# Shaping a nanobody against a bacterial mRNA interferase

The starting design is a 112-residue nanobody modelled against a bacterial mRNA interferase, an enzyme that cleaves messenger RNA.

Target sequence: MILRGEVWLADLDPHRGSDAAKQRPVVIVSNDGANAAASRLETGVVTVVPVTSNVARVLPFQVALTPPDSGLRRESKAQAEQVRSIDVGRLGSRLGRLSPTALWQVDEALRLHLAL

Starting nanobody: EVQLVESGGGLVQAGGSLRLSCVASGITDGDNLMAWYRQPPGNERDWVATIYDDATMYADSVKGRFTVSRDNAKNTLYLQMNSLEPEDTATYYCWDEDNKIWGQGTLVTVSS

Computed backbone of the complex, before any changes:
């Protein structure tokens, strides 16, 4: 079961090549009805926001995430500008869940970036 | 300055097992994302397995046979490879996402 606001390890780029470490933590941002449907079908799509531990600069459409707010062991940031869809089969295991405050901040970052 | 050194490669018969190690020298954050890749002879480097915190992921070709793990007290990443097949023959590299560095590689040869 995949829920909005959960943080999962995911494979973001299935292409082979020279780039390393195509796996990243991601925040699930698709609604739970869609998440449930995707899980039942095992071939569906979820929408995610990638997370990185590179927190040297946090832009207005990014969200700083502390370990208590994310369930991750390190300081991180959610990159709402990199929102994307992925096949549900590219999710690995669950790492944690955003606090309600952190998820709201991701919502606001998405609204800012997408002009909603 | 961080360096990664892989070891544990060698020649093994099909069906055998090997355990690779990747030791990080220097100061590292033991919670960073690390991964194993392999480069078969004459081919591009392929992803094998990733570990981040307690979560792991595996390429389809190695699921159920390979296990990635790490020991943060020793700054060491491991790859346990079981039920080895000739197509697993490759140079195996570890990757450290924080520092964007590769190790030097360790050669695994699986003979029939």
């Amino acid at each position: 079961m995949i829920l909005r606001g959960e943080v999962w390890l995911a494979d973001l780029d299935p292409h082979r090549g020279s780039d390393a470490a195509k796996q990243r933590p991601v925040v699930i941002v698709s609604n739970d009805g869609a998440n449930a449907a995707a899980s039942r079908l095992e071939t569906g799509v979820v929408t995610v926001v990638p997370v990185t531990s590179n927190v040297a600069r946090v832009l207005p459409f990014q969200v700083a995430l502390t370990p208590p707010d994310s369930g991750l062991r390190r300081e991180s940031k959610a990159q709402a500008e990199q929102v994307r869809s992925i096949d549900v089969g590219r999710l690995g295991s669950r790492l944690g869940r955003l606090s309600p405050t952190a998820l709201w901040q991701v919502d606001e970052a998405l609204r800012l970036h997408l002009a909603l | 300055e961080v360096q990664l050194v892989e070891s544990g490669g060698g020649l093994v018969q099909a069906g055998g097992s090997l355990r690779l190690s990747c030791v990080a020298s220097g100061i590292t954050d033991g919670d960073n994302l690390m991964a194993w890749y392999r480069q078969p002879p004459g081919n591009e480097r392929d992803w094998v397995a990733t570990i981040y915190d307690d979560a792991t992921m595996y390429a389809d070709s190695v699921k159920g046979r390979f296990t990635v793990s790490r020991d943060n007290a020793k700054n060491t990443l491991y790859l346990q490879m079981n039920s080895l097949e000739p197509e697993d023959t490759a140079t195996y590299y570890c990757w450290d996402e924080d520092n964007k560095i590769w190790g030097q590689g360790t050669l695994v040869t699986v003979s029939s």

Residues are numbered sequentially along each chain, without antibody conventions. The nanobody's CDR2 lies across target L9, P25 and L95, while its W47 and T50 hydrogen-bond to target Q23. Acidic residues from all three CDR loops pair with target R24, R73 and R74.

Every structure and change in binding here comes from computation rather than experiment. Each variant is compared with the parent, the best design so far, and all substitutions are in the nanobody.

## 1. Position 53

Problem: What does D53->I do in CDR2?

Solution: It gives a predicted loss. Aspartate contacts target R73 and hydrogen-bonds to its backbone, whereas isoleucine keeps only the contact. New hydrogen bonds elsewhere do not compensate, which suggests that this site prefers a polar group.

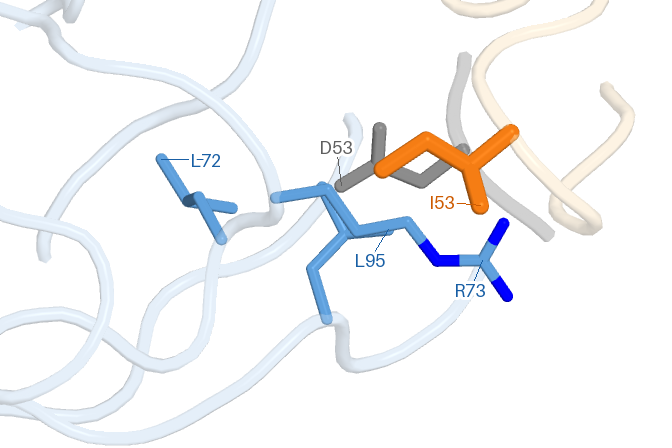
D53->I near target L72, R73 and L95, with the old side chain gray, the new one orange and target residues blue. These views use one predicted model apiece and draw its polar contacts as dashes; the text goes by what most predictions agree on, which may be fewer bonds.

## 2. Positions 29, 32 and 97

Problem: How do D29->F and N32->D in CDR1 fare with E97->D in CDR3?

Solution: The set is predicted to be tolerated, without gain. Position 29 gives up its salt bridge to target R74, position 32 acquires one, and position 97 keeps its bridge to target R24. The effects may cancel, or each may be small. The parent stays.

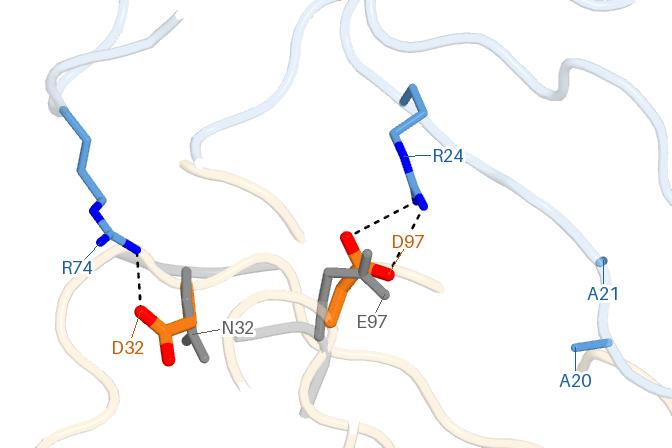
E97->D and N32->D with target A20, A21, R24 and R74.

## 3. Positions 52 and 53

Problem: What follows from Y52->L and D53->E in CDR2?

Solution: A predicted gain makes this variant the parent. Leucine preserves tyrosine's contacts with the nonpolar target L9 and P25. Glutamate, one carbon longer than aspartate, keeps the hydrogen bond to target R73's backbone, adds a salt bridge to its side chain and reaches target L72. That reach plausibly helps, though neither substitution is tested alone.

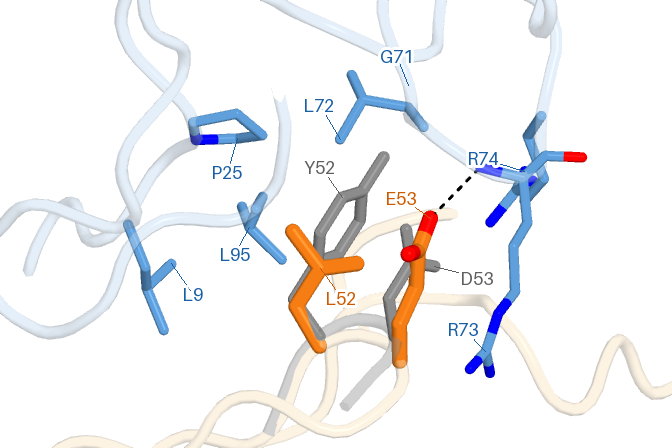
D53->E and Y52->L with target L9, P25, L72, R73 and L95.

## 4. Positions 33 and 53

Problem: How does L33->H in CDR1 combine with E53->Y?

Solution: The pair is predicted to be damaging. Histidine hydrogen-bonds to the backbone of target Q23, which leucine only grazes, but uncharged tyrosine forfeits the salt bridge to target R73. Nanobody contacts with target R74 and L9 also drop away. Either substitution could be responsible.

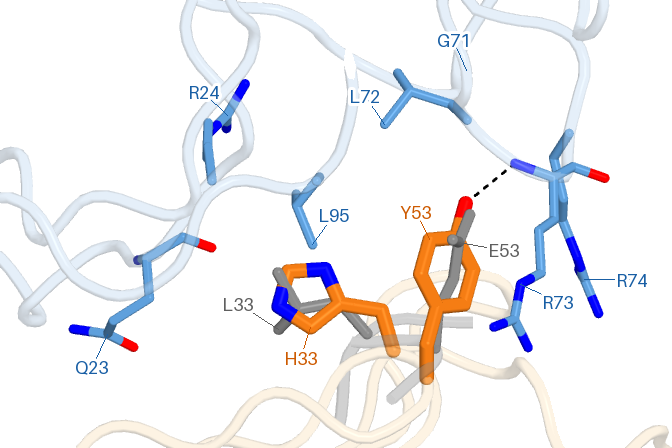
E53->Y and L33->H with target Q23, R24, L72 and R73.

## 5. Position 33

Problem: What is the effect of L33->G?

Solution: The predicted loss is large. Leucine only brushes target Q23, R24 and R74, and glycine makes no lasting contact. Nanobody M57 also leaves target L9. So little direct contact is lost that the side chain may matter mainly for supporting the neighbouring loops.

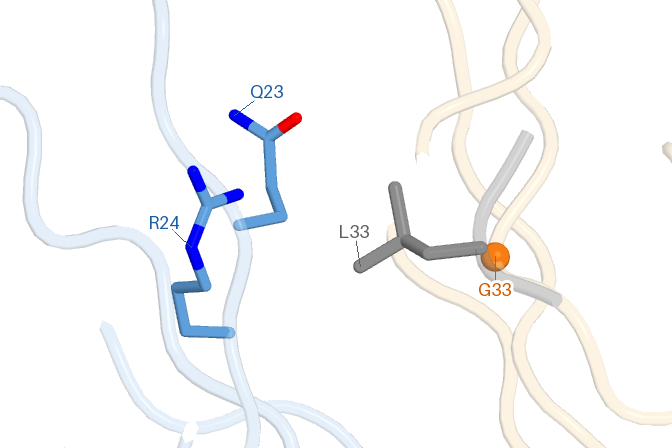
L33->G beside target Q23 and R24.

## 6. Position 29

Problem: Where does D29->N lead?

Solution: Predicted binding is essentially unchanged, and the parent stays. The neutral amide loses aspartate's contact and salt bridge with target R74. As variant 2 also suggests, this particular bridge appears dispensable.

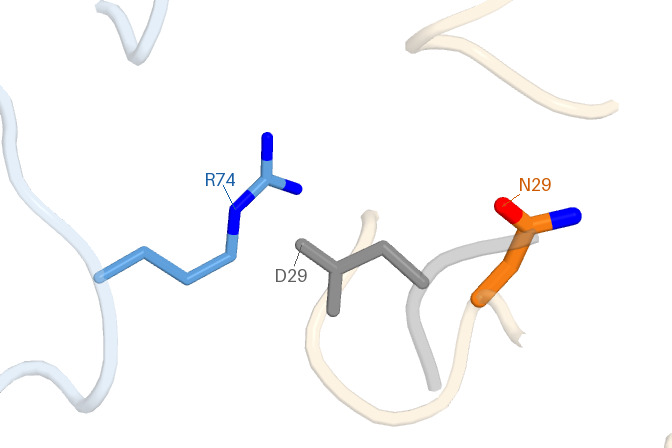
D29->N near target R74.

## 7. Positions 33, 57 and 97

Problem: What comes of L33->I, M57->V and E97->D, one in each CDR?

Solution: Together they are predicted to be advantageous, and all enter the parent. Isoleucine remains at the interface's edge, and aspartate keeps the bridge to target R24. Valine retains methionine's contacts with target L9 and G92, trading A10 and D11 for Q23.

Nearby, nanobody W47 reaches target D11, and the backbone of nanobody T56 hydrogen-bonds to target S93, although nanobody D29 and D98 lose contacts. Compact valine may let CDR2 settle closer, but the credit belongs to the set.

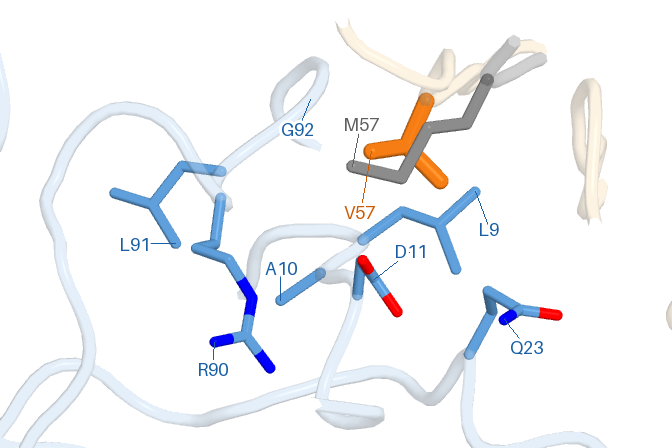
M57->V with target L9, A10, D11, Q23 and G92.

## 8. Position 51

Problem: How does CDR2 respond to I51->A?

Solution: A large loss is predicted, and the variant has no reliable placement on the target. Isoleucine makes only glancing contact with target L9, so its likely job is to fill space within the nanobody and brace CDR2, which alanine is too small to do.

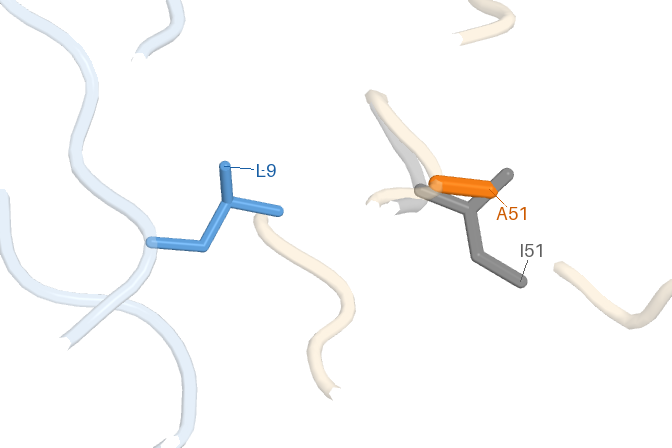
I51->A laid onto the parent's pose, near target L9.

## 9. Positions 33 and 52

Problem: What do I33->L and L52->F do together?

Solution: They are predicted to be tolerated, with no gain to carry forward. Phenylalanine covers target L9, P25 and L95 just as leucine does, and position 33 still skims target Q23. Both sites seem to allow some choice among sizeable hydrophobic residues.

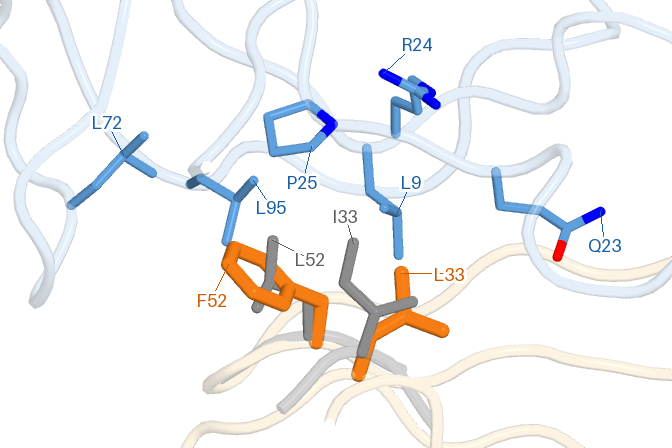
L52->F and I33->L with target L9, Q23, P25 and L95.

## 10. Position 28

Problem: What happens with T28->D in CDR1?

Solution: The result is a predicted gain, and D28 joins the parent. Neither residue contacts the target steadily, so contacts do not explain it. Longer-range attraction to the target's arginines, or an effect on loop shape, is possible.

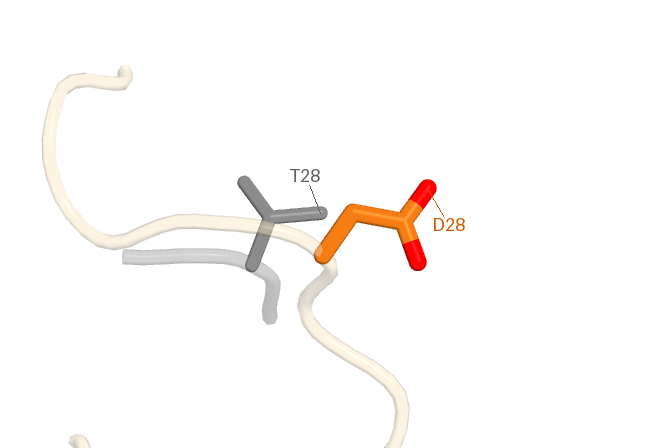
T28->D, with no target residue close enough to draw.

## 11. Positions 31, 52 and 54

Problem: How does the design take D31->G, L52->S and D54->G?

Solution: The combination is predicted to be severely damaging, leaving the binding mode uncertain. In the parent, both aspartates form salt bridges with target R73, and leucine covers target L9, P25 and L95. Removing the charges and the hydrophobic cover probably undermines both patches, though the individual costs are unknown.

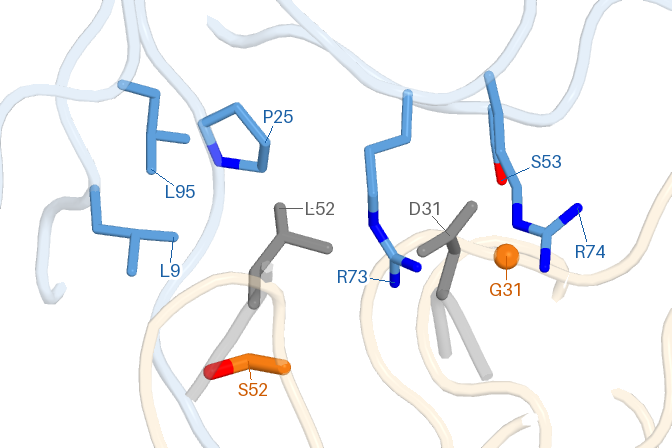
L52->S and D31->G with target L9, P25, R73, R74 and L95.

## 12. Position 56

Problem: What does T56->L do in CDR2?

Solution: It brings a predicted loss. The backbone hydrogen bonds to target S93 survive, so the contacts offer no explanation. Threonine's branching next to the backbone favors extended conformations and may help hold this segment in shape.

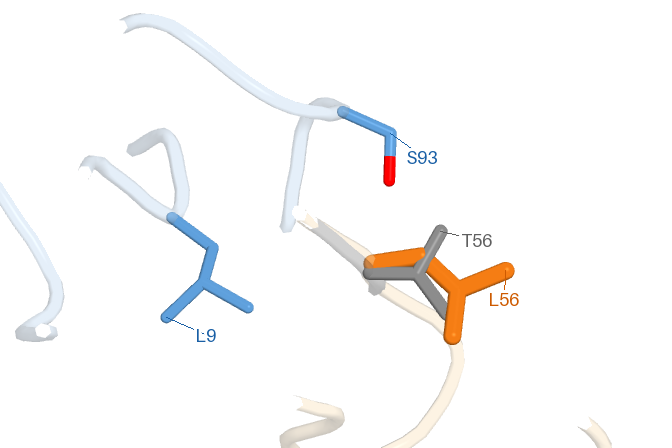
T56->L beside target L9 and S93.

## 13. Positions 33, 53 and 56

Problem: What results from I33->D, E53->D and T56->K?

Solution: The predicted loss is large, and no dependable pose emerges. A charge replaces the hydrophobic residue near target P25, the acid paired with target R73 shortens, and lysine replaces the threonine beside target S93. Earlier variants give reason to suspect each, but this one cannot separate them.

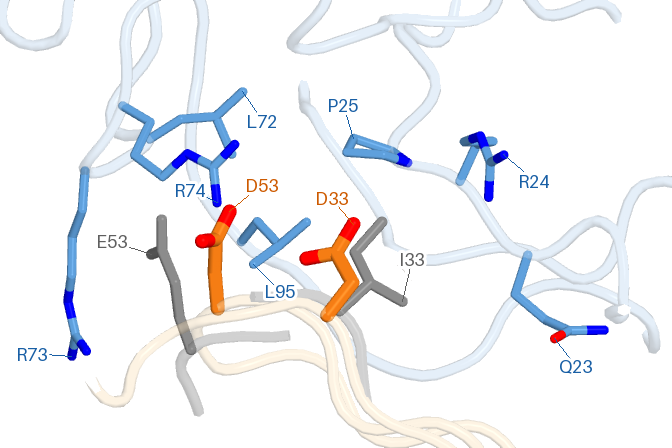
E53->D and I33->D laid onto the parent's pose, with target Q23, R24, P25 and R73.

## 14. Position 32

Problem: How does N32->W fare in CDR1?

Solution: It is predicted to be strongly damaging. Asparagine just reaches target R74, while tryptophan contacts target P25, T52, S53 and R74 and hydrogen-bonds to that serine. However, nanobody D31 loses its contact and backbone hydrogen bond with target R74. The bulky ring may gain its contacts by displacing the loop.

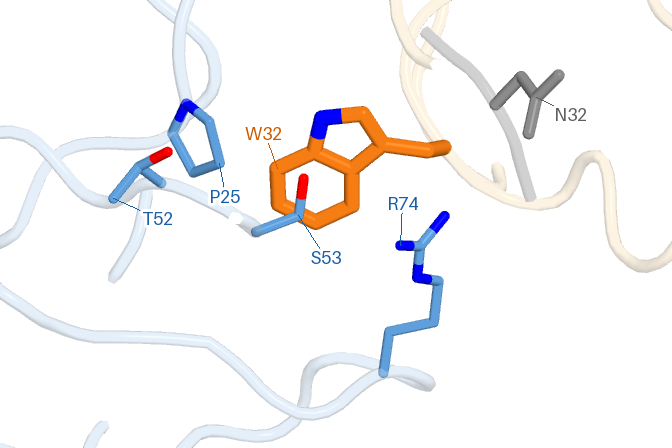
N32->W among target P25, T52, S53 and R74.

## 15. Position 55

Problem: What is the consequence of A55->D in CDR2?

Solution: A large predicted loss follows, with the complex no longer reliably modelled. Alanine rests against target L9 and L95. Aspartate there would probably crowd the leucines and bury a charge where they cannot replace its water.

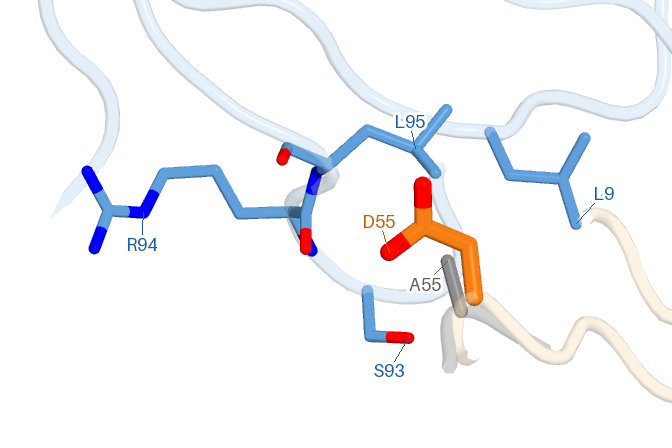
A55->D laid onto the parent's pose, with target L9, S93, R94 and L95.

## 16. Positions 52, 53 and 57

Problem: How do L52->Y, E53->D and V57->L act together?

Solution: They produce a large predicted loss. Tyrosine keeps the contacts with target L9, P25 and L95. Aspartate still bridges to target R73 but loses the hydrogen bond to its backbone and the contacts with target L72 and L95. The new leucine adds target A10 and D11, while nanobody W47 loses that aspartate. Shorter reach at 53 and extra bulk at 57 may both contribute.

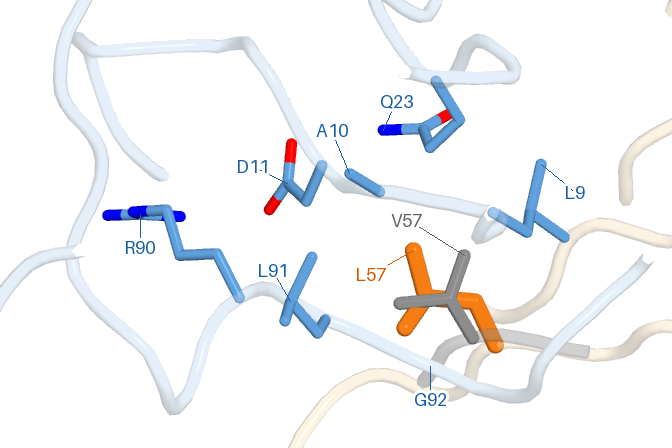
V57->L with target L9, A10, D11, Q23 and G92.

## The resulting design

Variant 10 is the best overall, carrying T28->D, L33->I, Y52->L, D53->E, M57->V and E97->D. It has a confidently modelled interface and a large predicted gain over the start.

Final nanobody: EVQLVESGGGLVQAGGSLRLSCVASGIDDGDNIMAWYRQPPGNERDWVATILEDATVYADSVKGRFTVSRDNAKNTLYLQMNSLEPEDTATYYCWDDDNKIWGQGTLVTVSS

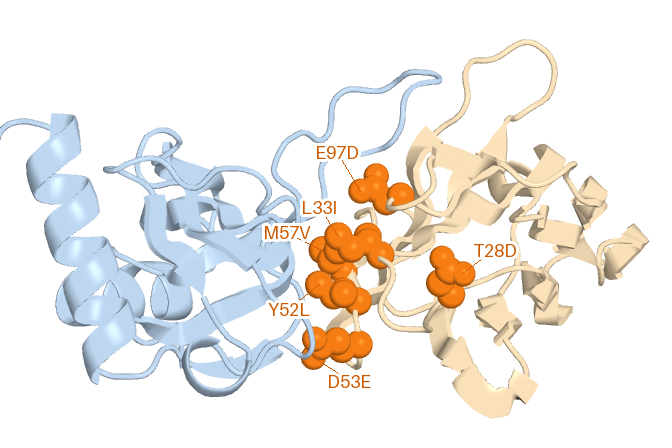
The final complex, with the target pale blue, the nanobody pale orange and side chains that differ from the start as orange spheres.

## What this target wants

The predictions favor a snug hydrophobic CDR2 over target L9, P25 and L95: leucine or phenylalanine at nanobody position 52, alanine at 55 and valine at 57. Nanobody T56 joins target S93 through its backbone, while W47 and T50 hydrogen-bond to target Q23.

The target's arginines call for acids. Nanobody D31, E53 and D54 surround target R73, nanobody D97 pairs with target R24, and nanobody D98 with target R74. Aspartate is also favored at nanobody position 28, without direct contact, whereas the acid at 29 is dispensable.

Nanobody positions 33 and 51 appear to need substantial aliphatic side chains for support. The predictions disfavor trimming either one, removing the charge at 53, and placing aspartate at 55, tryptophan at 32 or leucine at 56.